The target is a bacterial GerMN domain-containing protein.

Target sequence: MRRTLVPFALIVLAGCGDPTDAPEETLLTLEQVEPLRIAAADGSARLLPSIRVYESEPVSTVESALTGLEEALETRSPSRIDAAVRDTRDALFVTDPGDPASAPDRAALHLVLDAIERVLANSTPTG

Starting binder sequence: NPKPVSPAMLAMRELMVEMSQENVDEAYSDTPAGRAYSDQERIDARDYLAETKQKLAEAREANA

The two are predicted to dock like this:
Amino acid sequence: MRRTLVPFALIVLAGCGDPTDAPEETLLTLEQVEPLRIAAADGSARLLPSIRVYESEPVSTVESALTGLEEALETRSPSRIDAAVRDTRDALFVTDPGDPASAPDRAALHLVLDAIERVLANSTPTG
Amino acid sequence: NPKPVSPAMLAMRELMVEMSQENVDEAYSDTPAGRAYSDQERIDARDYLAETKQKLAEAREANA
Repeated sequence: MRRTLVPFALIVLAGCGDPTDAPEETLLTLEQVEPLRIAAADGSARLLPSIRVYESEPVSTVESALTGLEEALETRSPSRIDAAVRDTRDALFVTDPGDPASAPDRAALHLVLDAIERVLANSTPTG
Repeated sequence: NPKPVSPAMLAMRELMVEMSQENVDEAYSDTPAGRAYSDQERIDARDYLAETKQKLAEAREANA
């Protein structure tokens, strides 16, 4: 049995209003994100079968990161995409067994991640 | 007739060729990074470059 309190809050604040000051960012257009999604999907489809042959735990870690990248791309948020790219690089690093069987597919995915970051840099000028 | 490829998709295909070419150049370079490649990794880098070039060629043909 779970108990949930639903408090009624009366806000009596002097001064400024609600701080909805999360940094505004310009989302990528659907046209801009489409090539990134295709590249990420191609890299995923190449890599996941290559690593499933001998380990279930590294596959789960990499698959989770790639799912997060797909979700980030769906938001079209450059900052969330960049964070997901870093998470995917981290997953590739911590799961890399040094095995030559998956090495070309891991390298291909790293190149895809590098390309996504270069597109983000070109699409979101740094003032 | 294939569907035309958007400018953003074409630019991505061009970028992938550029970056895969850089990897081949590194793989054959006389640098610590290049010497760390095995012969098979060098072959794999060339194979991937050929693949990215093929995808770019297909995208350009779709826009012809």

All structures and outcomes here are computed predictions rather than laboratory measurements.

Problem: Each step alters the reference, the best binder so far, which at first is the starting design. Its Lys55, in helix 3, forms a salt bridge with the target's Asp42. Is predicted binding worse or better with K55R?

Solution: Worse, so Lys55 stays. Arginine keeps the positive charge but makes no steady target contact, perhaps because its broader tip fits this spot poorly.

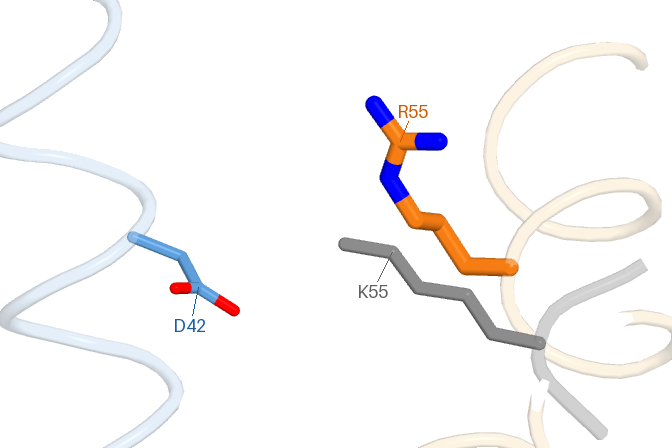
K55R beside the target's Asp42, with the old side chain gray, the new one orange and target residues blue. The close-ups each come from a single predicted structure, whose polar contacts are dashed; the description keeps to bonds found in a majority of the models.

Problem: The binder's loop residue Ser6 rests against the target's Glu31, Arg13 in helix 1 grazes target Ile38 and Asp42, and Glu51 in helix 3 pairs with target Arg46. Is the S6H/R13M/E51Y variant expected to hold onto the target as well as before?

Solution: No, far less well, and it is dropped. No reliable pose emerges. Removing charges that complement Asp42 and Arg46 may contribute, but the replacements cannot be judged separately.

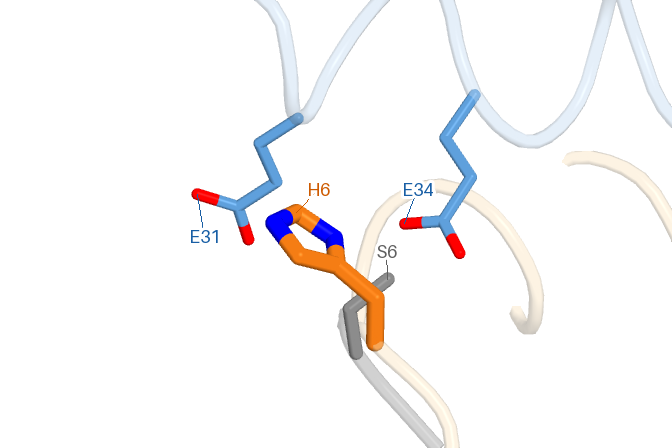
S6H near target Glu31 and Glu34, with the variant overlaid on the reference pose.

Problem: The binder's Ala8, in helix 1, touches the target's Glu31. Does A8G weaken or strengthen the modelled association?

Solution: It does neither, and Ala8 stays. Gly8 only brushes target Pro35, and binder Ser6 leaves Glu31. The salt bridge to target Asp42 passes from binder Lys55 to Arg13, an exchange that may even things out.

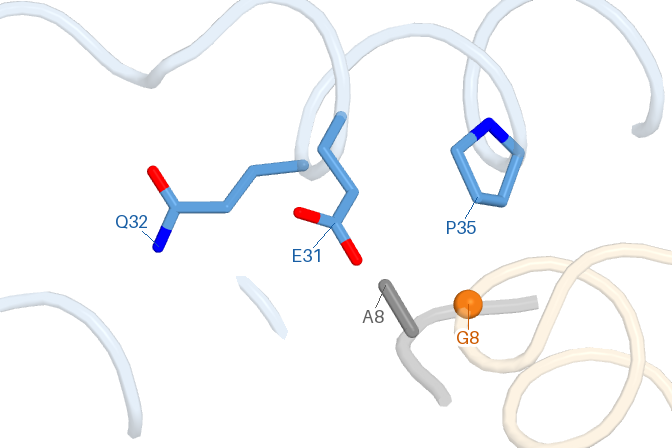
A8G with target Glu31, Gln32 and Pro35.

Problem: The binder's Asp44, in helix 3, lies against the target's Pro104. Is predicted binding worse or better with D44F?

Solution: Better, and this variant becomes the reference. Phe44 covers target Pro104, Ala107 and Ala108, although binder Met19 loses touch with target Leu111. An aromatic ring probably suits this nonpolar patch better than a carboxylate, which is costly to take out of water.

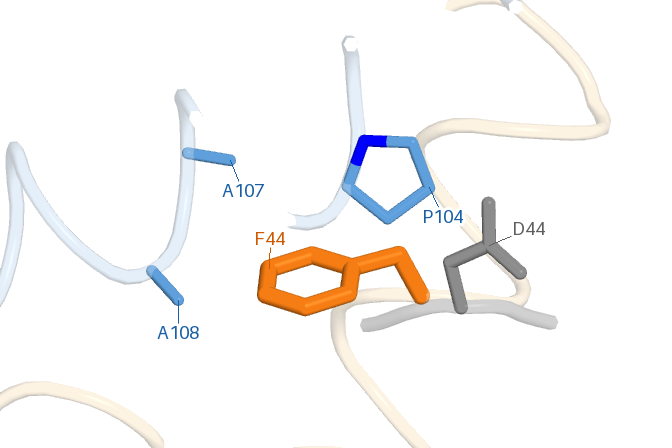
D44F with target Pro104, Ala107 and Ala108.

Problem: Along helix 1 of the reference, Ala8 meets target Glu31 and Pro35, Leu15 meets target Ala115 and Arg118, and Glu18 forms a salt bridge with that arginine. Should the A8V/L15E/E18Y variant, as modelled, still hold on as well?

Solution: No, it fares far worse and is set aside. Its placement on the target is uncertain. Added bulk at position 8, a charge at a nonpolar contact and the removal of Arg118's partner are all possible causes.

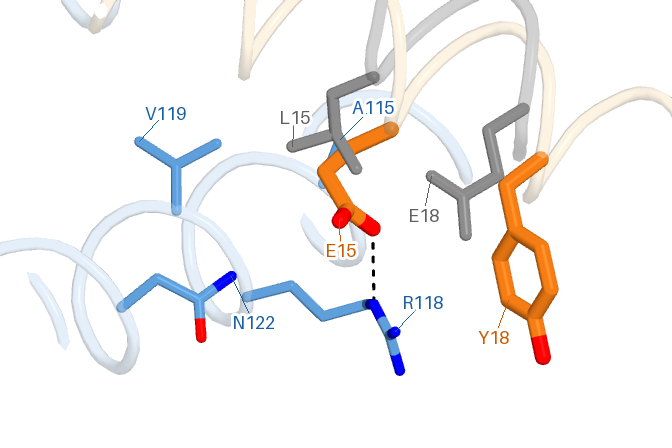
L15E/E18Y with target Ala115, Arg118, Val119 and Asn122.

Problem: This step replaces only the binder's Ala8, which sits against target Glu31 and Pro35. Does A8V weaken or strengthen the predicted association?

Solution: It weakens it greatly, so Ala8 remains. Val8 touches target Gln32 and Pro35, and binder Lys55 ends up near the like-charged target Arg46. Since glycine is tolerated, a branched side chain may be too bulky here and nudge the binder out of place. This replacement could by itself account for the previous step's outcome.

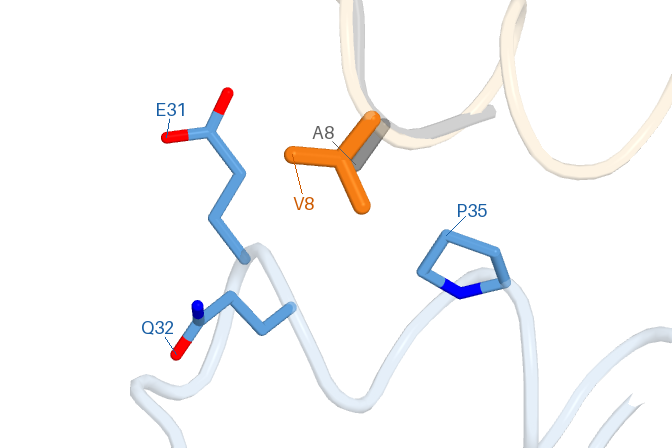
A8V with target Glu31, Gln32 and Pro35.

Problem: The binder's Glu51 forms a salt bridge with the target's Arg46. Is computed binding worse or better with E51R?

Solution: Far worse, and Glu51 is retained. Arg51 still lies against Arg46, so attraction presumably turns into repulsion. The earlier variant containing E51Y also lacks this acid, consistent with a need for negative charge here.

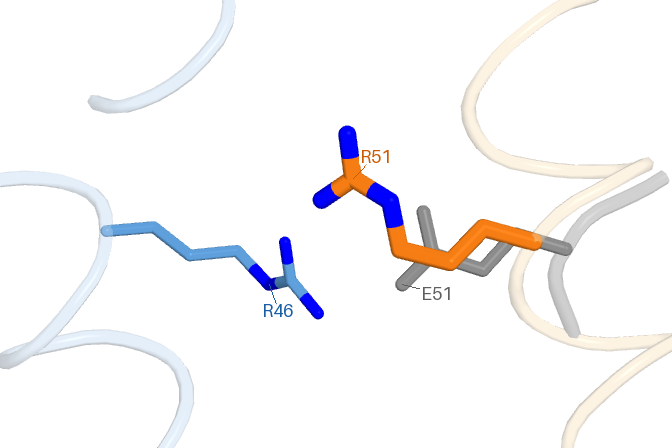
E51R beside target Arg46.

Problem: The binder's Met12, in helix 1, contacts the target's Pro35, Leu36 and Ala115. Is the M12Q variant predicted to hold on as well as before?

Solution: Yes, and far better, making it the new reference. Gln12 lies against target Pro35, Ile38 and Ala39. Other binder residues rearrange: Ala8 trades target Glu31 for Glu34, Ala11 takes over from Met9 on target Pro35, Asn23 reaches target Leu111, and Leu15 leaves target Arg118. Glutamine may let the helix seat more comfortably, though the contacts do not show why a polar residue helps so much.

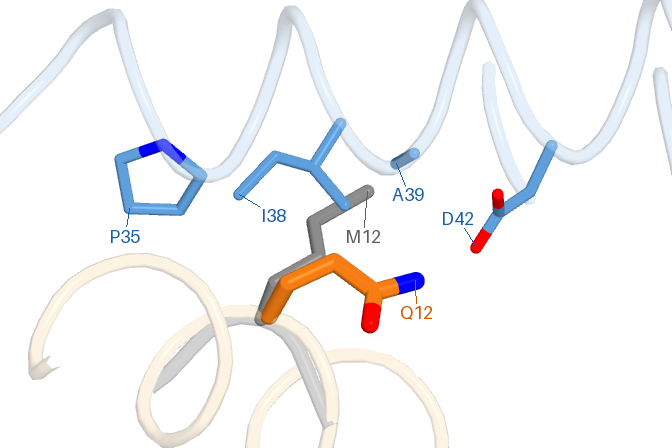
M12Q with target Pro35, Ile38, Ala39 and Asp42, the earlier binder overlaid on the variant's pose.

Problem: The binder's Asn23, in helix 1, now touches the target's Leu111. Does N23L weaken or strengthen the modelled association?

Solution: Neither, so the reference stands. Leu23 keeps that contact, and binder Met19 regains Leu111. Position 23 may be too peripheral for extra nonpolar surface to matter.

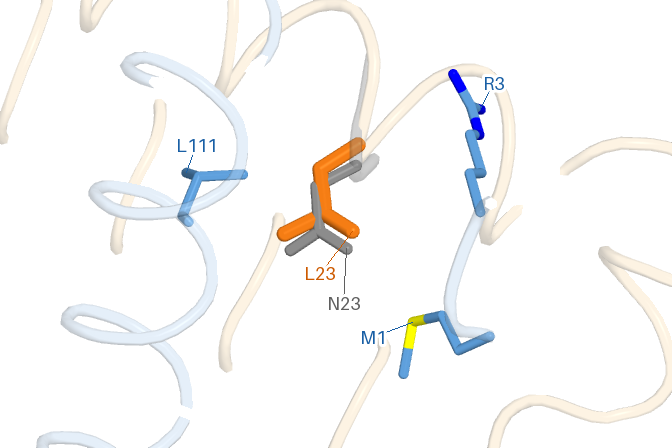
N23L with target Met1, Arg3 and Leu111.

Problem: The binder's Met16, in helix 1, nestles against the target's Leu111 and Val112. Is predicted binding worse or better with M16A?

Solution: Far worse, and Met16 stays. The model finds no dependable arrangement for the complex. Alanine is probably too short to fill the space methionine occupies on this hydrophobic surface.

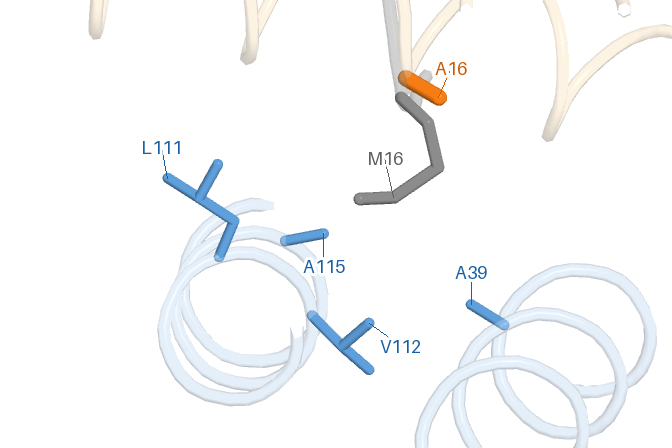
M16A with target Ala39, Leu111, Val112 and Ala115, the variant overlaid on the reference pose.

Problem: In the reference, Met9 touches target Ile38, Glu18 pairs with target Arg118, and Asn23 meets target Leu111. Is the M9A/E18A/N23H variant expected to hold on as well as before?

Solution: Yes, about as well, but it is not carried forward. Ala9 just skims Ile38, Ala18 has no lasting target contact, and His23 still meets Leu111. The Met9 contact and Glu18 salt bridge appear dispensable, although opposing effects could cancel.

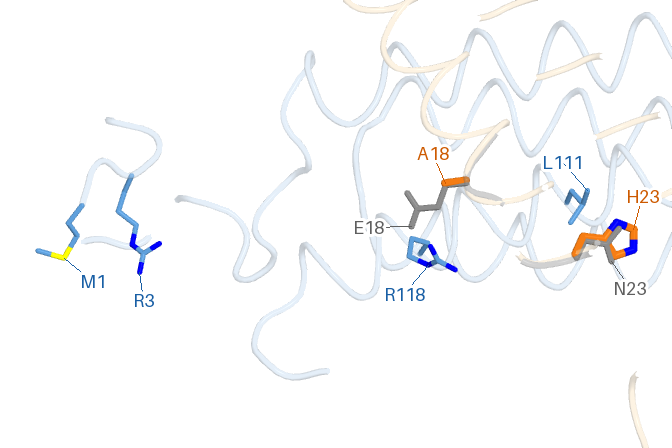
E18A/N23H with target Met1, Arg3, Leu111 and Arg118.

Problem: The binder's Arg13 now forms a salt bridge with the target's Asp42. Does R13E weaken or strengthen the predicted association?

Solution: It weakens it sharply, so Arg13 is kept. Glu13 makes no stable contact with the target. The likely cost is losing the ion pair while bringing negative charge toward an aspartate.

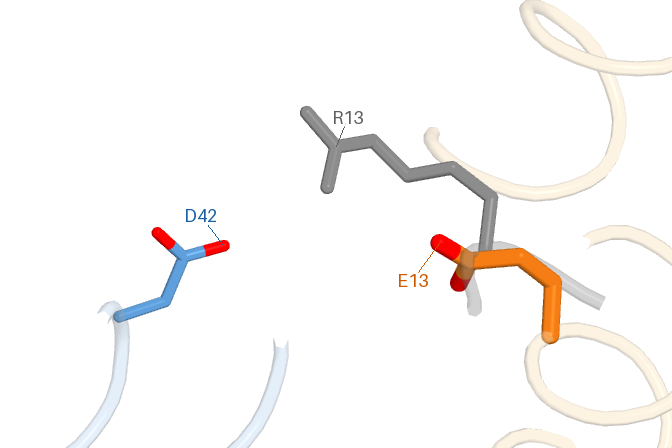
R13E near target Asp42.

Problem: This step returns to the binder's Met16, which lies on target Leu111 and Val112. Is computed binding worse or better with M16I?

Solution: Far worse, and the reference is unchanged. As with alanine, no trustworthy pose appears. Hydrophobicity alone seems insufficient: isoleucine is shorter and branches near the backbone, and the site may need methionine's flexible reach.

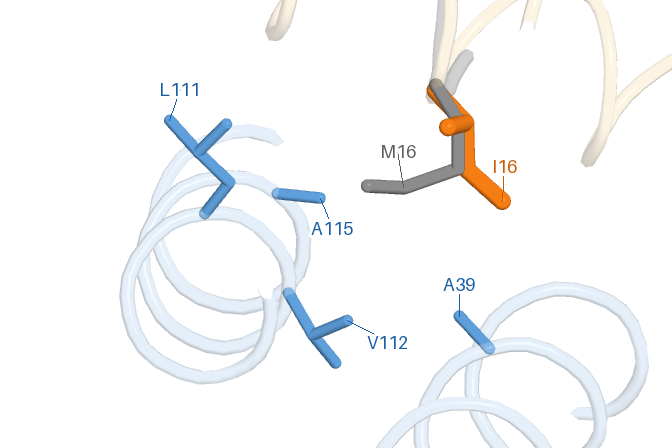
M16I with target Ala39, Leu111, Val112 and Ala115, the variant overlaid on the reference pose.

Problem: In the binder's helix 1, Met9 touches target Ile38, Met19 spans target Asp114, Ala115 and Arg118, and Ser20 grazes target Leu111. Is the M9R/M19I/S20A variant predicted to hold on as well as before?

Solution: Yes, and even better, so all three replacements enter the reference. Arg9 stays on Ile38 and adds a salt bridge to target Asp42. Ile19 keeps methionine's partners and adds Leu111, while Ala20 has no persistent target contact. Charge pairing, closer packing and alanine's preference for helices could each help, but this step cannot separate them.

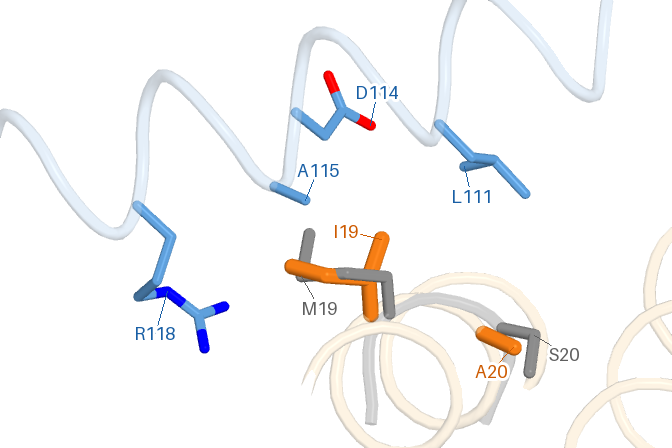
M19I/S20A with target Leu111, Asp114, Ala115 and Arg118.

Problem: The reference has Ala8 on target Glu34, Gln12 on target Pro35, Ile38 and Ala39, and Leu15 on target Ala115. Does A8I/Q12M/L15H weaken or strengthen the modelled association?

Solution: It weakens it greatly and is discarded. The binder has no convincing placement. Earlier steps cast suspicion on both branching at position 8 and the return to Met12, and His15 makes a nonpolar contact more polar, but none can be singled out.

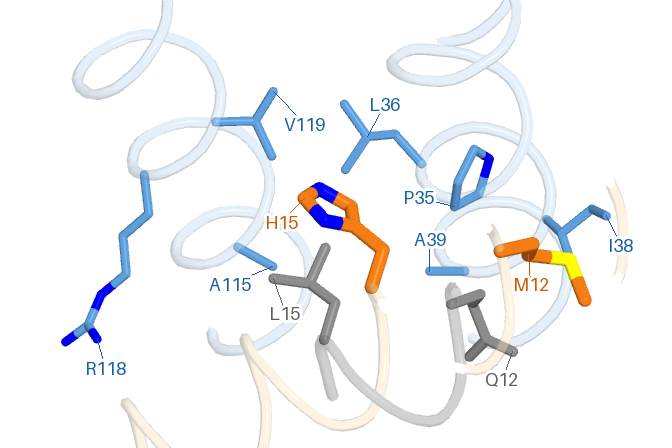
Q12M/L15H with target Pro35, Leu36, Ile38, Ala39, Ala115, Arg118 and Val119.

Problem: The binder's Ile19 sits against the target's Leu111, Asp114, Ala115 and Arg118. Is predicted binding worse or better with I19V?

Solution: Neither; it is essentially unchanged, and Ile19 stays. Val19 loses Arg118 but keeps the rest, while binder Leu15 picks up target Val119. The site seems to accept nonpolar side chains of varied size.

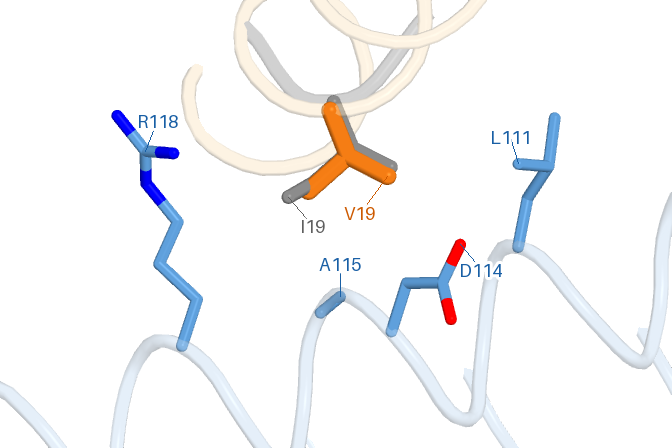
I19V with target Leu111, Asp114, Ala115 and Arg118.

Problem: The binder's Ala11, in helix 1, touches the target's Pro35. Is the A11F variant expected to hold on as well as before?

Solution: Yes, about as well, and the reference stands. Phe11 still meets only Pro35. Binder Ala8 also reaches that proline, while binder Arg9 loses its salt bridge to target Asp42. The ring apparently has room but little more surface to cover.

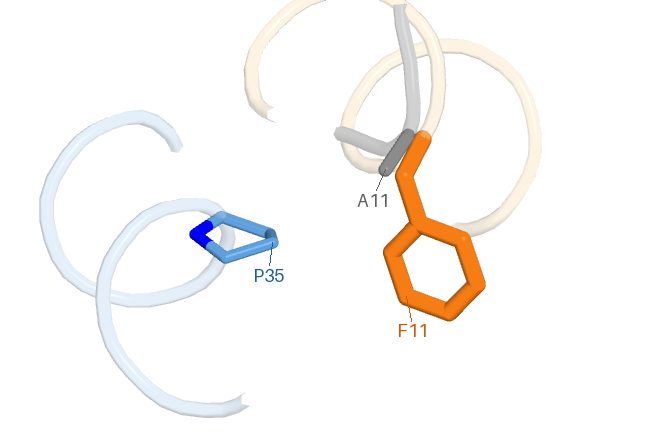
A11F beside target Pro35.

The best design overall carries M9R/M12Q/M19I/S20A/D44F. It is predicted to bind far better than the starting design, with a confidently modelled interface.

Final binder sequence: NPKPVSPARLAQRELMVEIAQENVDEAYSDTPAGRAYSDQERIFARDYLAETKQKLAEAREANA

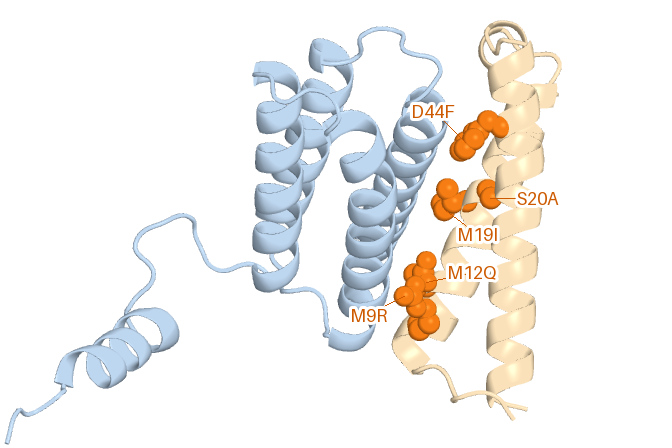
The whole final complex, with the target pale blue, the binder pale orange and side chains that differ from the start as orange spheres.

The predictions favor a binder that covers the target's nonpolar helical surface and complements the charges beside it. On binder helix 1, they favor glutamine at position 12 against target Pro35, Ile38 and Ala39, and methionine at 16 against target Leu111 and Val112. Nonpolar residues at 15 and 19 cover target Ala115, with isoleucine or valine serving equally at 19. On helix 3, they favor phenylalanine at 44 over target Pro104, Ala107, Ala108 and Leu111, alongside the binder's Tyr48, which no step tests.

The charge pairs that appear most important are binder Arg13 with target Asp42 and binder Glu51 with target Arg46. The salt bridges from binder Arg9 and Glu18 seem more optional, and positions 11 and 23 tolerate the larger side chains tried. The predictions argue against reversing the charge at 13 or 51, shortening or branching the side chain at 16, placing a branched residue at 8, where alanine or glycine fits, and swapping Lys55 for arginine.